The surface this nanobody covers on chloramphenicol acetyltransferase from Desulfobacca acetoxidans is a patch of strands and loops, where a few hydrophobic side chains lie among many polar and charged ones. All structures and binding effects here come from computation, not experiment.

Target sequence: MRMFTEIFNRLYTNYLRTLGAQIGRNTSISYKTDILQAYRVTIGSRCIIYKEVSIYIGPRGSLRMGDQSHLAPYSYLLIENNILRLGNKVAVGPFCGFFCHSNYFSEPGIPFCDSYVDGNILIGSNIFIGAQCIILPDTHIEDNVIVGANSLVKGTLENGHLYAGIPVKKIKRII

Starting nanobody: QVQLQESGGGLVQPGGSLRLSCAASGTDFSRDNLGWYRQAPGKERELVASIFSSDYKQYAESVEGRFTISRDNVKNTLYLQMNSLKPEDTAMYYCRDFVERSWGQGTQVTVSS

Folding the sequences together gives this model.
């Protein structure tokens, strides 16, 4: 029932504030989210965090999200001890993964599960990220960028362009 | 307060080299993502090179193989080594800290015979 869901979301959002999260007015966080280290979370006003979004932050990490932004269902934010930042008016499609921390390879003789890479993900304002995108460590998305669905993102995406692909390529200027 | 100051620009002949520096105060570059941008007269500012906290580096296609971005975390300084310079590299060069969202004032590079 939509009315009960909105009540539970309001109660949960207030509960997160008691845990130390900084959450602006008129922001709704689904009670069906999984958020660790809420005191490391800052979310602006008029945002929506939809159901089944997971946000995992370590003791030295942070999530910052501006105003009028949303994370659509089933998005996965693995931040650990890194910075994930989204600006204002950021629309994130469902099933996106943001990996500030990942297994990787290093030296011979070290199993992949014991090898890690860490990097920040810094996203500007007026952004659209299509469904099922994977955002890798060491990503910087400037303002006014569109990322097409099913894209693999790393590095700097320049202001005012559409990017898409695996890995992303600059497709065309949009402003 | 974060302050970034570029230096090392100047006039150089085609084929020559320059090393740009960007000194920072008020922030710790070791955890920052950083970049060099340039703006030629009548053109938009464009990314030249980025270096990320993991030391992953990215270069614009026009400079790959000729320019090298690096940093010295002890001196809190970002560098851009510019080799095999061409007239089309002439521009004002800017240092940027992506985490602090700050810019330097710029240093002019002019490549002319």
């Amino acid at each position: 029932m939509r009315m009960f869901t909105e009540i539970f979301n309001r109660l949960y959002t207030n509960y997160l504030r008691t845990l130390g999260a900084q959450i602006g007015r008129n922001t709704s966080i689904s009670y069906k989210t999984d958020i660790l280290q809420a005191y490391r979370v800052t979310i602006g006003s008029r945002c929506i965090i939809y159901k089944e979004v997971s946000i995992y932050i370590g003791p030295r990490g942070s999530l910052r999200m501006g105003d009028q932004s949303h994370l659509a269902p089933y998005s996965y934010l693995l931040i650990e001890n890194n910075i994930l930042r989204l600006g204002n008016k950021v629309a994130v499609g469902p099933f996106c993964g943001f990996f500030c921390h990942s297994n990787y390879f290093s030296e011979p003789g070290i199993p992949f599960c014991d090898s890690y890479v860490d990097g920040n993900i810094l996203i500007g304002s007026n952004i659209f990220i299509g469904a099922q995108c994977i955002i890798l460590p060491d990503t910087h998305i400037e303002d006014n960028v569109i990322v097409g669905a099913n894209s693999l993102v790393k590095g700097t995406l320049e202001n005012g362009h559409l990017y898409a692909g695996i890995p992303v390529k600059k497709i065309k200027r949009i402003i | 307060q974060v302050q970034l100051q570029e230096s090392g620009g100047g006039l150089v002949q085609p084929g020559g080299s320059l090393r740009l520096s960007c000194a920072a105060s008020g922030t710790d570059f070791s955890r920052d993502n950083l970049g060099w941008y340039r703006q030629a007269p009548g053109k938009e500012r464009e990314l030249v090179a980025s270096i990320f906290s993991s030391d992953y580096k990215q270069y614009a296609e026009s400079v790959e193989g000729r320019f090298t971005i690096s940093r010295d975390n002890v001196k809190n300084t970002l560098y851009l080594q510019m080799n095999s310079l061409k007239p089309e590299d002439t521009a004002m060069y800017y240092c940027r800290d992506f985490v602090e969202r700050s810019w330097g004032q710029g240093t002019q590079v002019t490549v002319s015979s």

Numbering is sequential along each chain rather than by an antibody scheme. Every mutation is made in the binder, on the baseline, meaning the best design so far.

The first mutant combines F to H at position 52 and F to Q at position 98. F52, in CDR2, rests on target D138, T139 and G155, while F98, in CDR3, lies against target H140 and hydrogen bonds to R85 through its backbone. Adding these mutations should make binding much weaker. No reliable complex emerges, and the two effects cannot be separated.

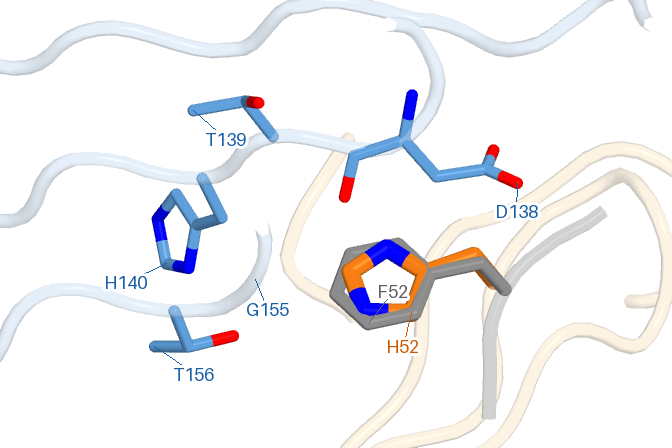
F to H at position 52 near target D138, T139 and G155, with the old side chain gray, the new one orange and target residues blue. In every panel, a dashed line is a polar contact in that particular model; some don't hold up in repeat predictions, and the text doesn't count them.

S to A at position 53 changes a CDR2 serine that grazes target D118, G119, N120 and D138. From what the model says, this likely has little effect on binding. Alanine brushes only D138, so the hydroxyl seems dispensable here. Elsewhere, binder F52 gains contact with target H140, and binder R96 loses its salt bridge to target E142. Serine stays.

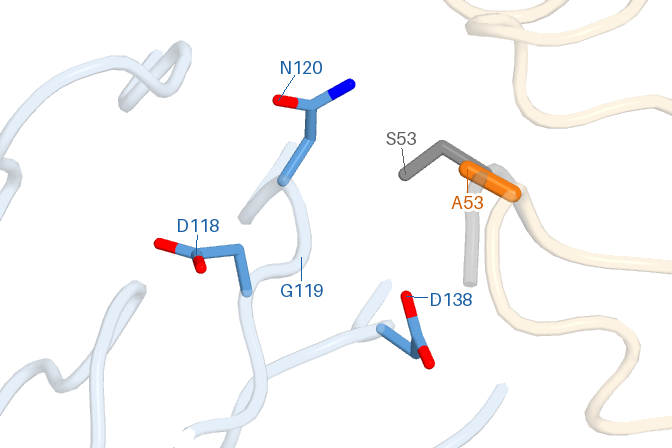
S to A at position 53, beside target D118, G119, N120 and D138.

Y to E at position 56 comes with Q to L at position 58, both in CDR2. Y56 leans on target D138 and K154; Q58 touches target G155 and hydrogen bonds to the T156 backbone. This form is predicted to grip the target far less tightly. Its placement becomes uncertain, perhaps because D138 repels glutamate or because leucine cannot supply the hydrogen bond.

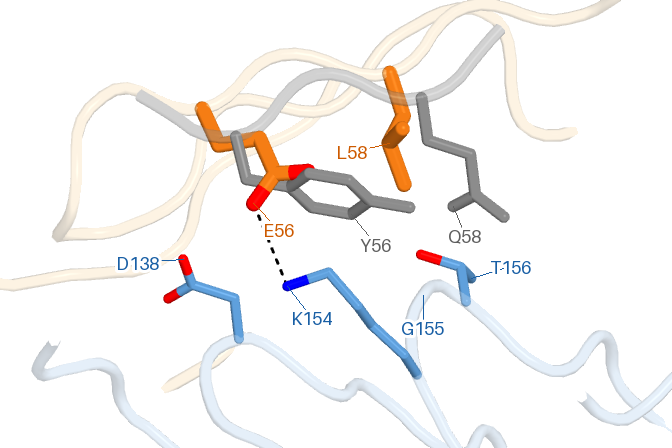
Y to E at position 56 and Q to L at position 58, with target D138, K154, G155 and T156.

R to S at position 31 accompanies F to I at position 52. R31, in CDR1, hydrogen bonds to the target's N81 backbone and, through its own backbone, to N120; F52 covers the patch around target T139. Predicted binding strength shrinks sharply. The model finds no convincing fit, and either loss could be responsible.

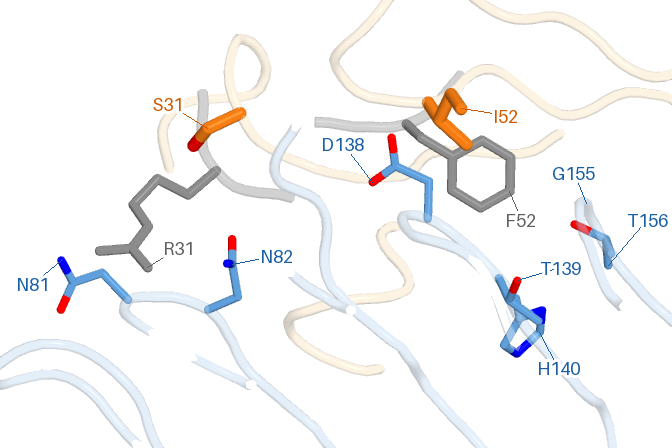
R to S at position 31 and F to I at position 52, with target N81, D138, T139 and G155.

Y to D at position 56 and V to Y at position 99 replace the ring against target D138 and K154 and a CDR3 valine whose backbone bonds to target R85. Modelled affinity comes out far behind the baseline, with no dependable binding mode. An acid beside D138 or extra bulk at 99 might explain it.

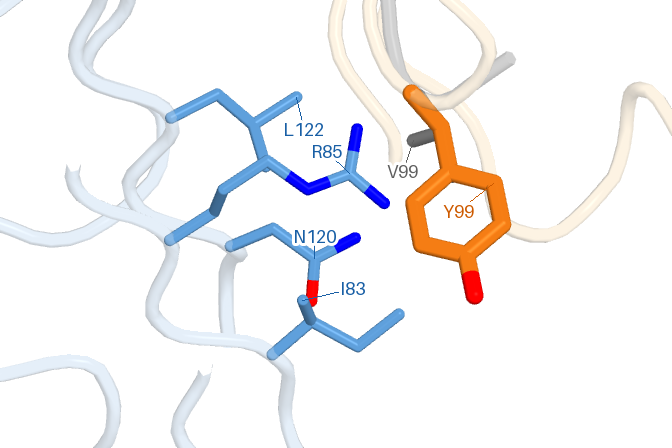
V to Y at position 99, with target I83, R85, N120 and L122.

F to Y at position 52 and F to L at position 98 alter the rings lying on target T139 and H140, respectively. Together they should make binding much weaker. The binder cannot be placed with confidence; the added hydroxyl may lack room, or leucine may cover H140 poorly.

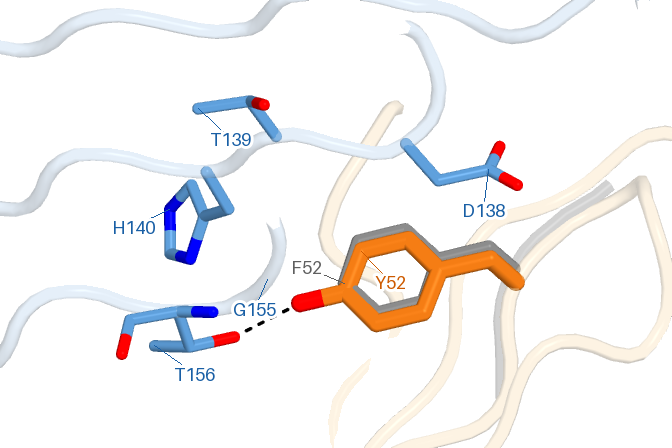
F to Y at position 52, with target D138, T139, H140 and G155.

Y to S at position 56 exchanges the tyrosine against target D138 and K154 for a small polar residue. According to the model, this likely diminishes binding. Serine hydrogen bonds to D138 but gives up the packing, which suggests that the ring's coverage is worth more than the new bond.

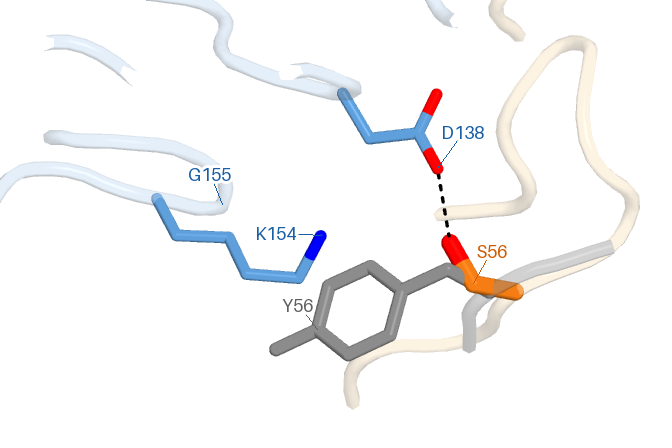
Y to S at position 56, with target D138, K154 and G155.

S to T at position 50 is paired with F to I at position 52. S50, in CDR2, hydrogen bonds to target T156, and F52 sits on neighboring G155, D138 and T139. This form is expected to hold the target far less tightly. No clear pose results, possibly because two branched side chains fit poorly against these loops.

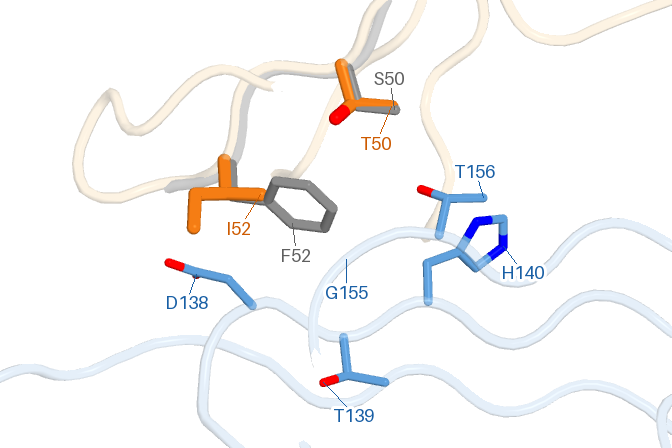
S to T at position 50 and F to I at position 52, laid onto the baseline's pose near target T139, G155 and T156.

S to N at position 54 and Q to E at position 58 change CDR2 residues that hydrogen bond to target D138 and the T156 backbone, respectively. Computed binding strength drops steeply, and the complex is left ill defined. Glutamate lacks glutamine's hydrogen bond donor and asparagine is larger than serine, so either may contribute.

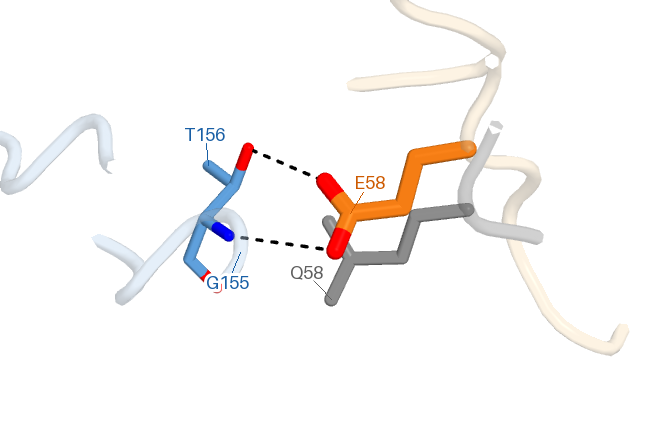
Q to E at position 58, with target G155 and T156.

F to H at position 52, now alone, swaps the ring on target D138, T139 and G155. Predicted affinity falls far behind the baseline. This mutation is enough to lose a credible pose, suggesting that the site prefers a nonpolar ring to a smaller, polar one.

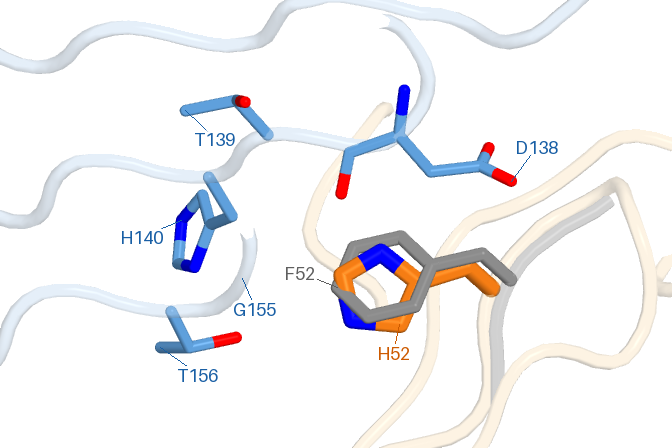
F to H at position 52, with target D138, T139, H140, G155 and T156.

F to Y at position 98 adds a hydroxyl to the residue that lies on target H140 and bonds through its backbone to R85. This should make binding tighter. Tyrosine keeps the H140 contact, though the backbone bond is absent in this structure, so the contacts do not explain the gain. The mutant becomes the baseline.

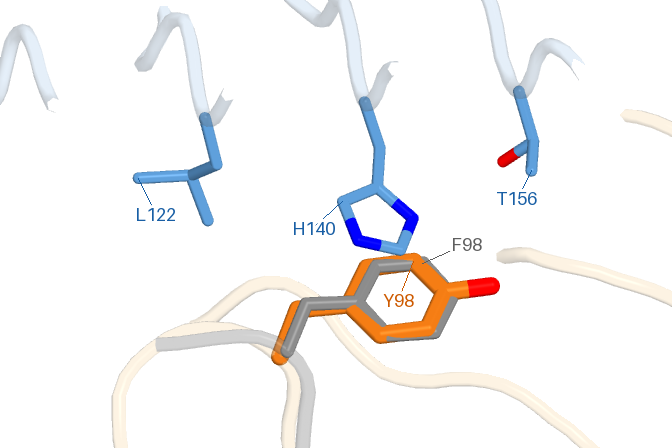
F to Y at position 98, with target L122, H140 and T156.

S to Q at position 53 comes with Q to L at position 58. S53 skims target D118, G119, N120 and D138, while Q58 now lies against target G155 and T156, bonding to the threonine's backbone and side chain. The model indicates that the pair likely diminishes binding greatly. No trustworthy arrangement remains, perhaps through crowding at 53 or lost hydrogen bonds at 58.

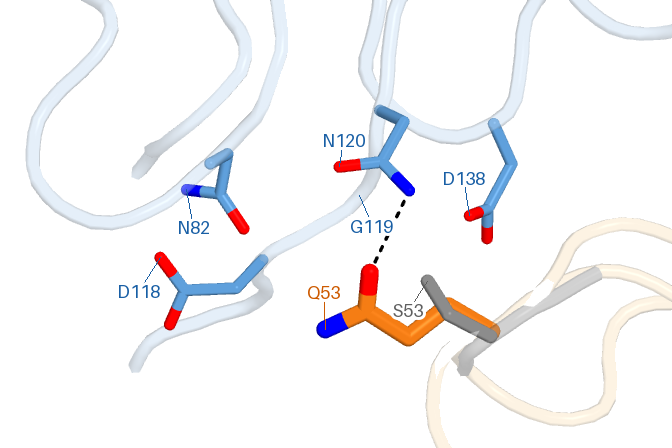
S to Q at position 53, with target N82, D118, N120 and D138.

S to T at position 54 adds a methyl group to the serine bonded to target D138. This form is predicted to grip about as tightly as the baseline. Threonine keeps the bond and also nestles against D138, apparently with no net benefit, and is not carried forward.

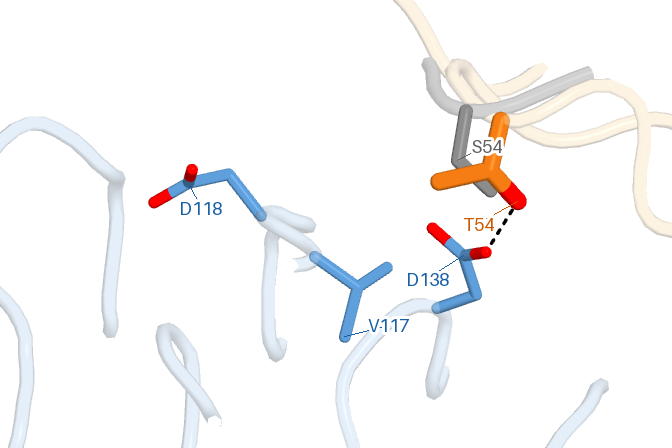
S to T at position 54, with target V117, D118 and D138.

S to D at position 53 puts a charge where serine lightly touches target D118, G119, N120 and D138. Expected binding strength shrinks greatly. The model settles on no firm pose, plausibly because the two target aspartates repel the new one.

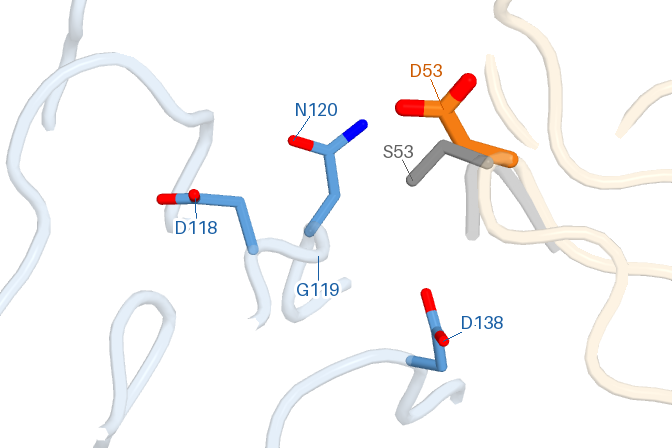
S to D at position 53, with target D118, G119, N120 and D138.

R to Y at position 96 replaces the CDR3 arginine that forms a salt bridge with target E142. Set against the baseline, computed affinity comes out far behind. Tyrosine makes no consistent target contact. Binder N33 gains packing and a hydrogen bond with target H140, but these seem not to make up for the lost charge pair.

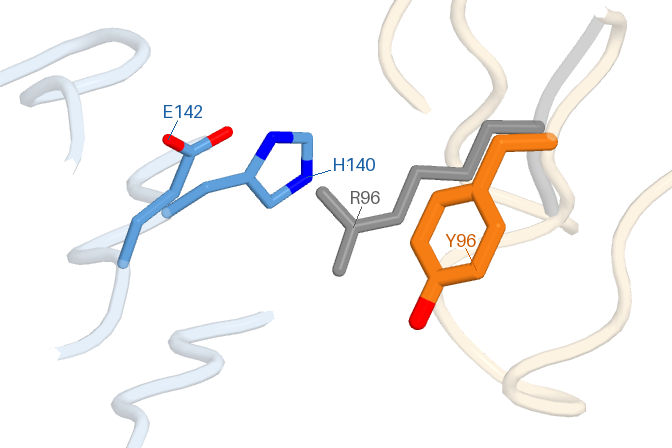
R to Y at position 96, with target H140 and E142.

N to P at position 33 is combined with R to E at position 101. N33, in CDR1, rests on target L122, and R101, in CDR3, lies against target R85, another positive residue. Adding both should tighten binding. E101 forms a salt bridge with R85, while P33 only brushes target N120 and L122. Turning repulsion into attraction is a likely reason, although neither mutation is tested alone. Both join the baseline.

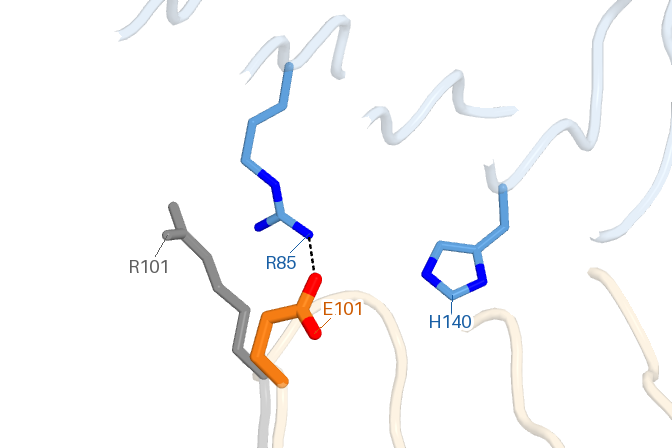
R to E at position 101, with target R85 and H140.

Y to Q at position 98 replaces the tyrosine that, in this baseline, covers target H140 and bonds through its backbone to R85. By the model's account, this likely diminishes binding. Glutamine touches and hydrogen bonds to H140 but loses the R85 bond, and binder P33 settles onto target L122. A broad ring probably suits H140 better than a flexible amide. Tyrosine stays.

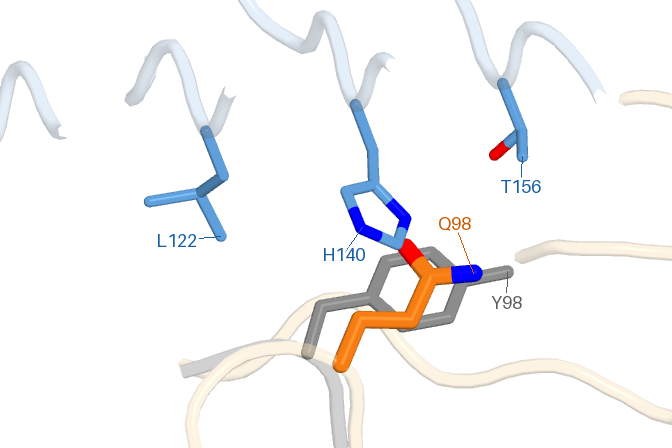
Y to Q at position 98, with target L122, H140 and T156.

The best design overall carries N to P at position 33, F to Y at position 98 and R to E at position 101. Its interface is modelled with confidence, and it is predicted to bind far better than the starting nanobody.

Final sequence: QVQLQESGGGLVQPGGSLRLSCAASGTDFSRDPLGWYRQAPGKERELVASIFSSDYKQYAESVEGRFTISRDNVKNTLYLQMNSLKPEDTAMYYCRDYVEESWGQGTQVTVSS

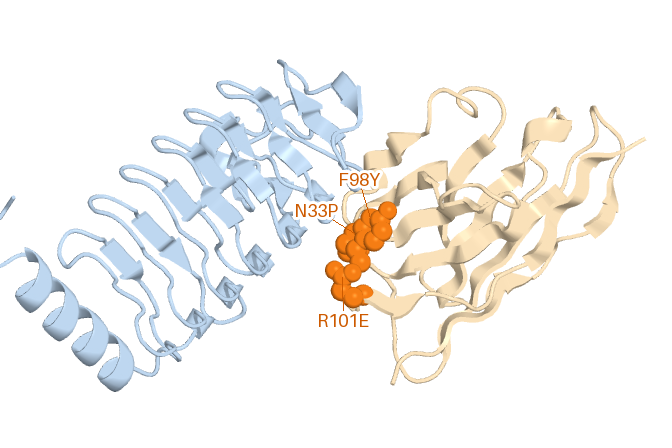
The whole final complex, with the target pale blue, the binder pale orange and the side chains that differ from the start as orange spheres.

Against this target, the predictions favor aromatic coverage surrounded by matched charges. The binder's rings are F52 over target D138, T139, H140 and G155, Y56 against target K154, and Y98 on target H140. Its charges pair R96 with target E142, E101 with target R85, and the untested framework residue E44 with target R173. Small hydroxyl side chains at binder positions 53 and 54 bond to target D138, though alanine at 53 and threonine at 54 appear tolerated. Binder S50 and Q58 bond to target T156, but their importance, like that of P33 and E101, is probed only in double mutants.

The predictions disfavor trading the rings at 52, 56 or 98 for smaller polar residues, giving up the positive charge at 96, or placing an acid at 53 beside the target's aspartates.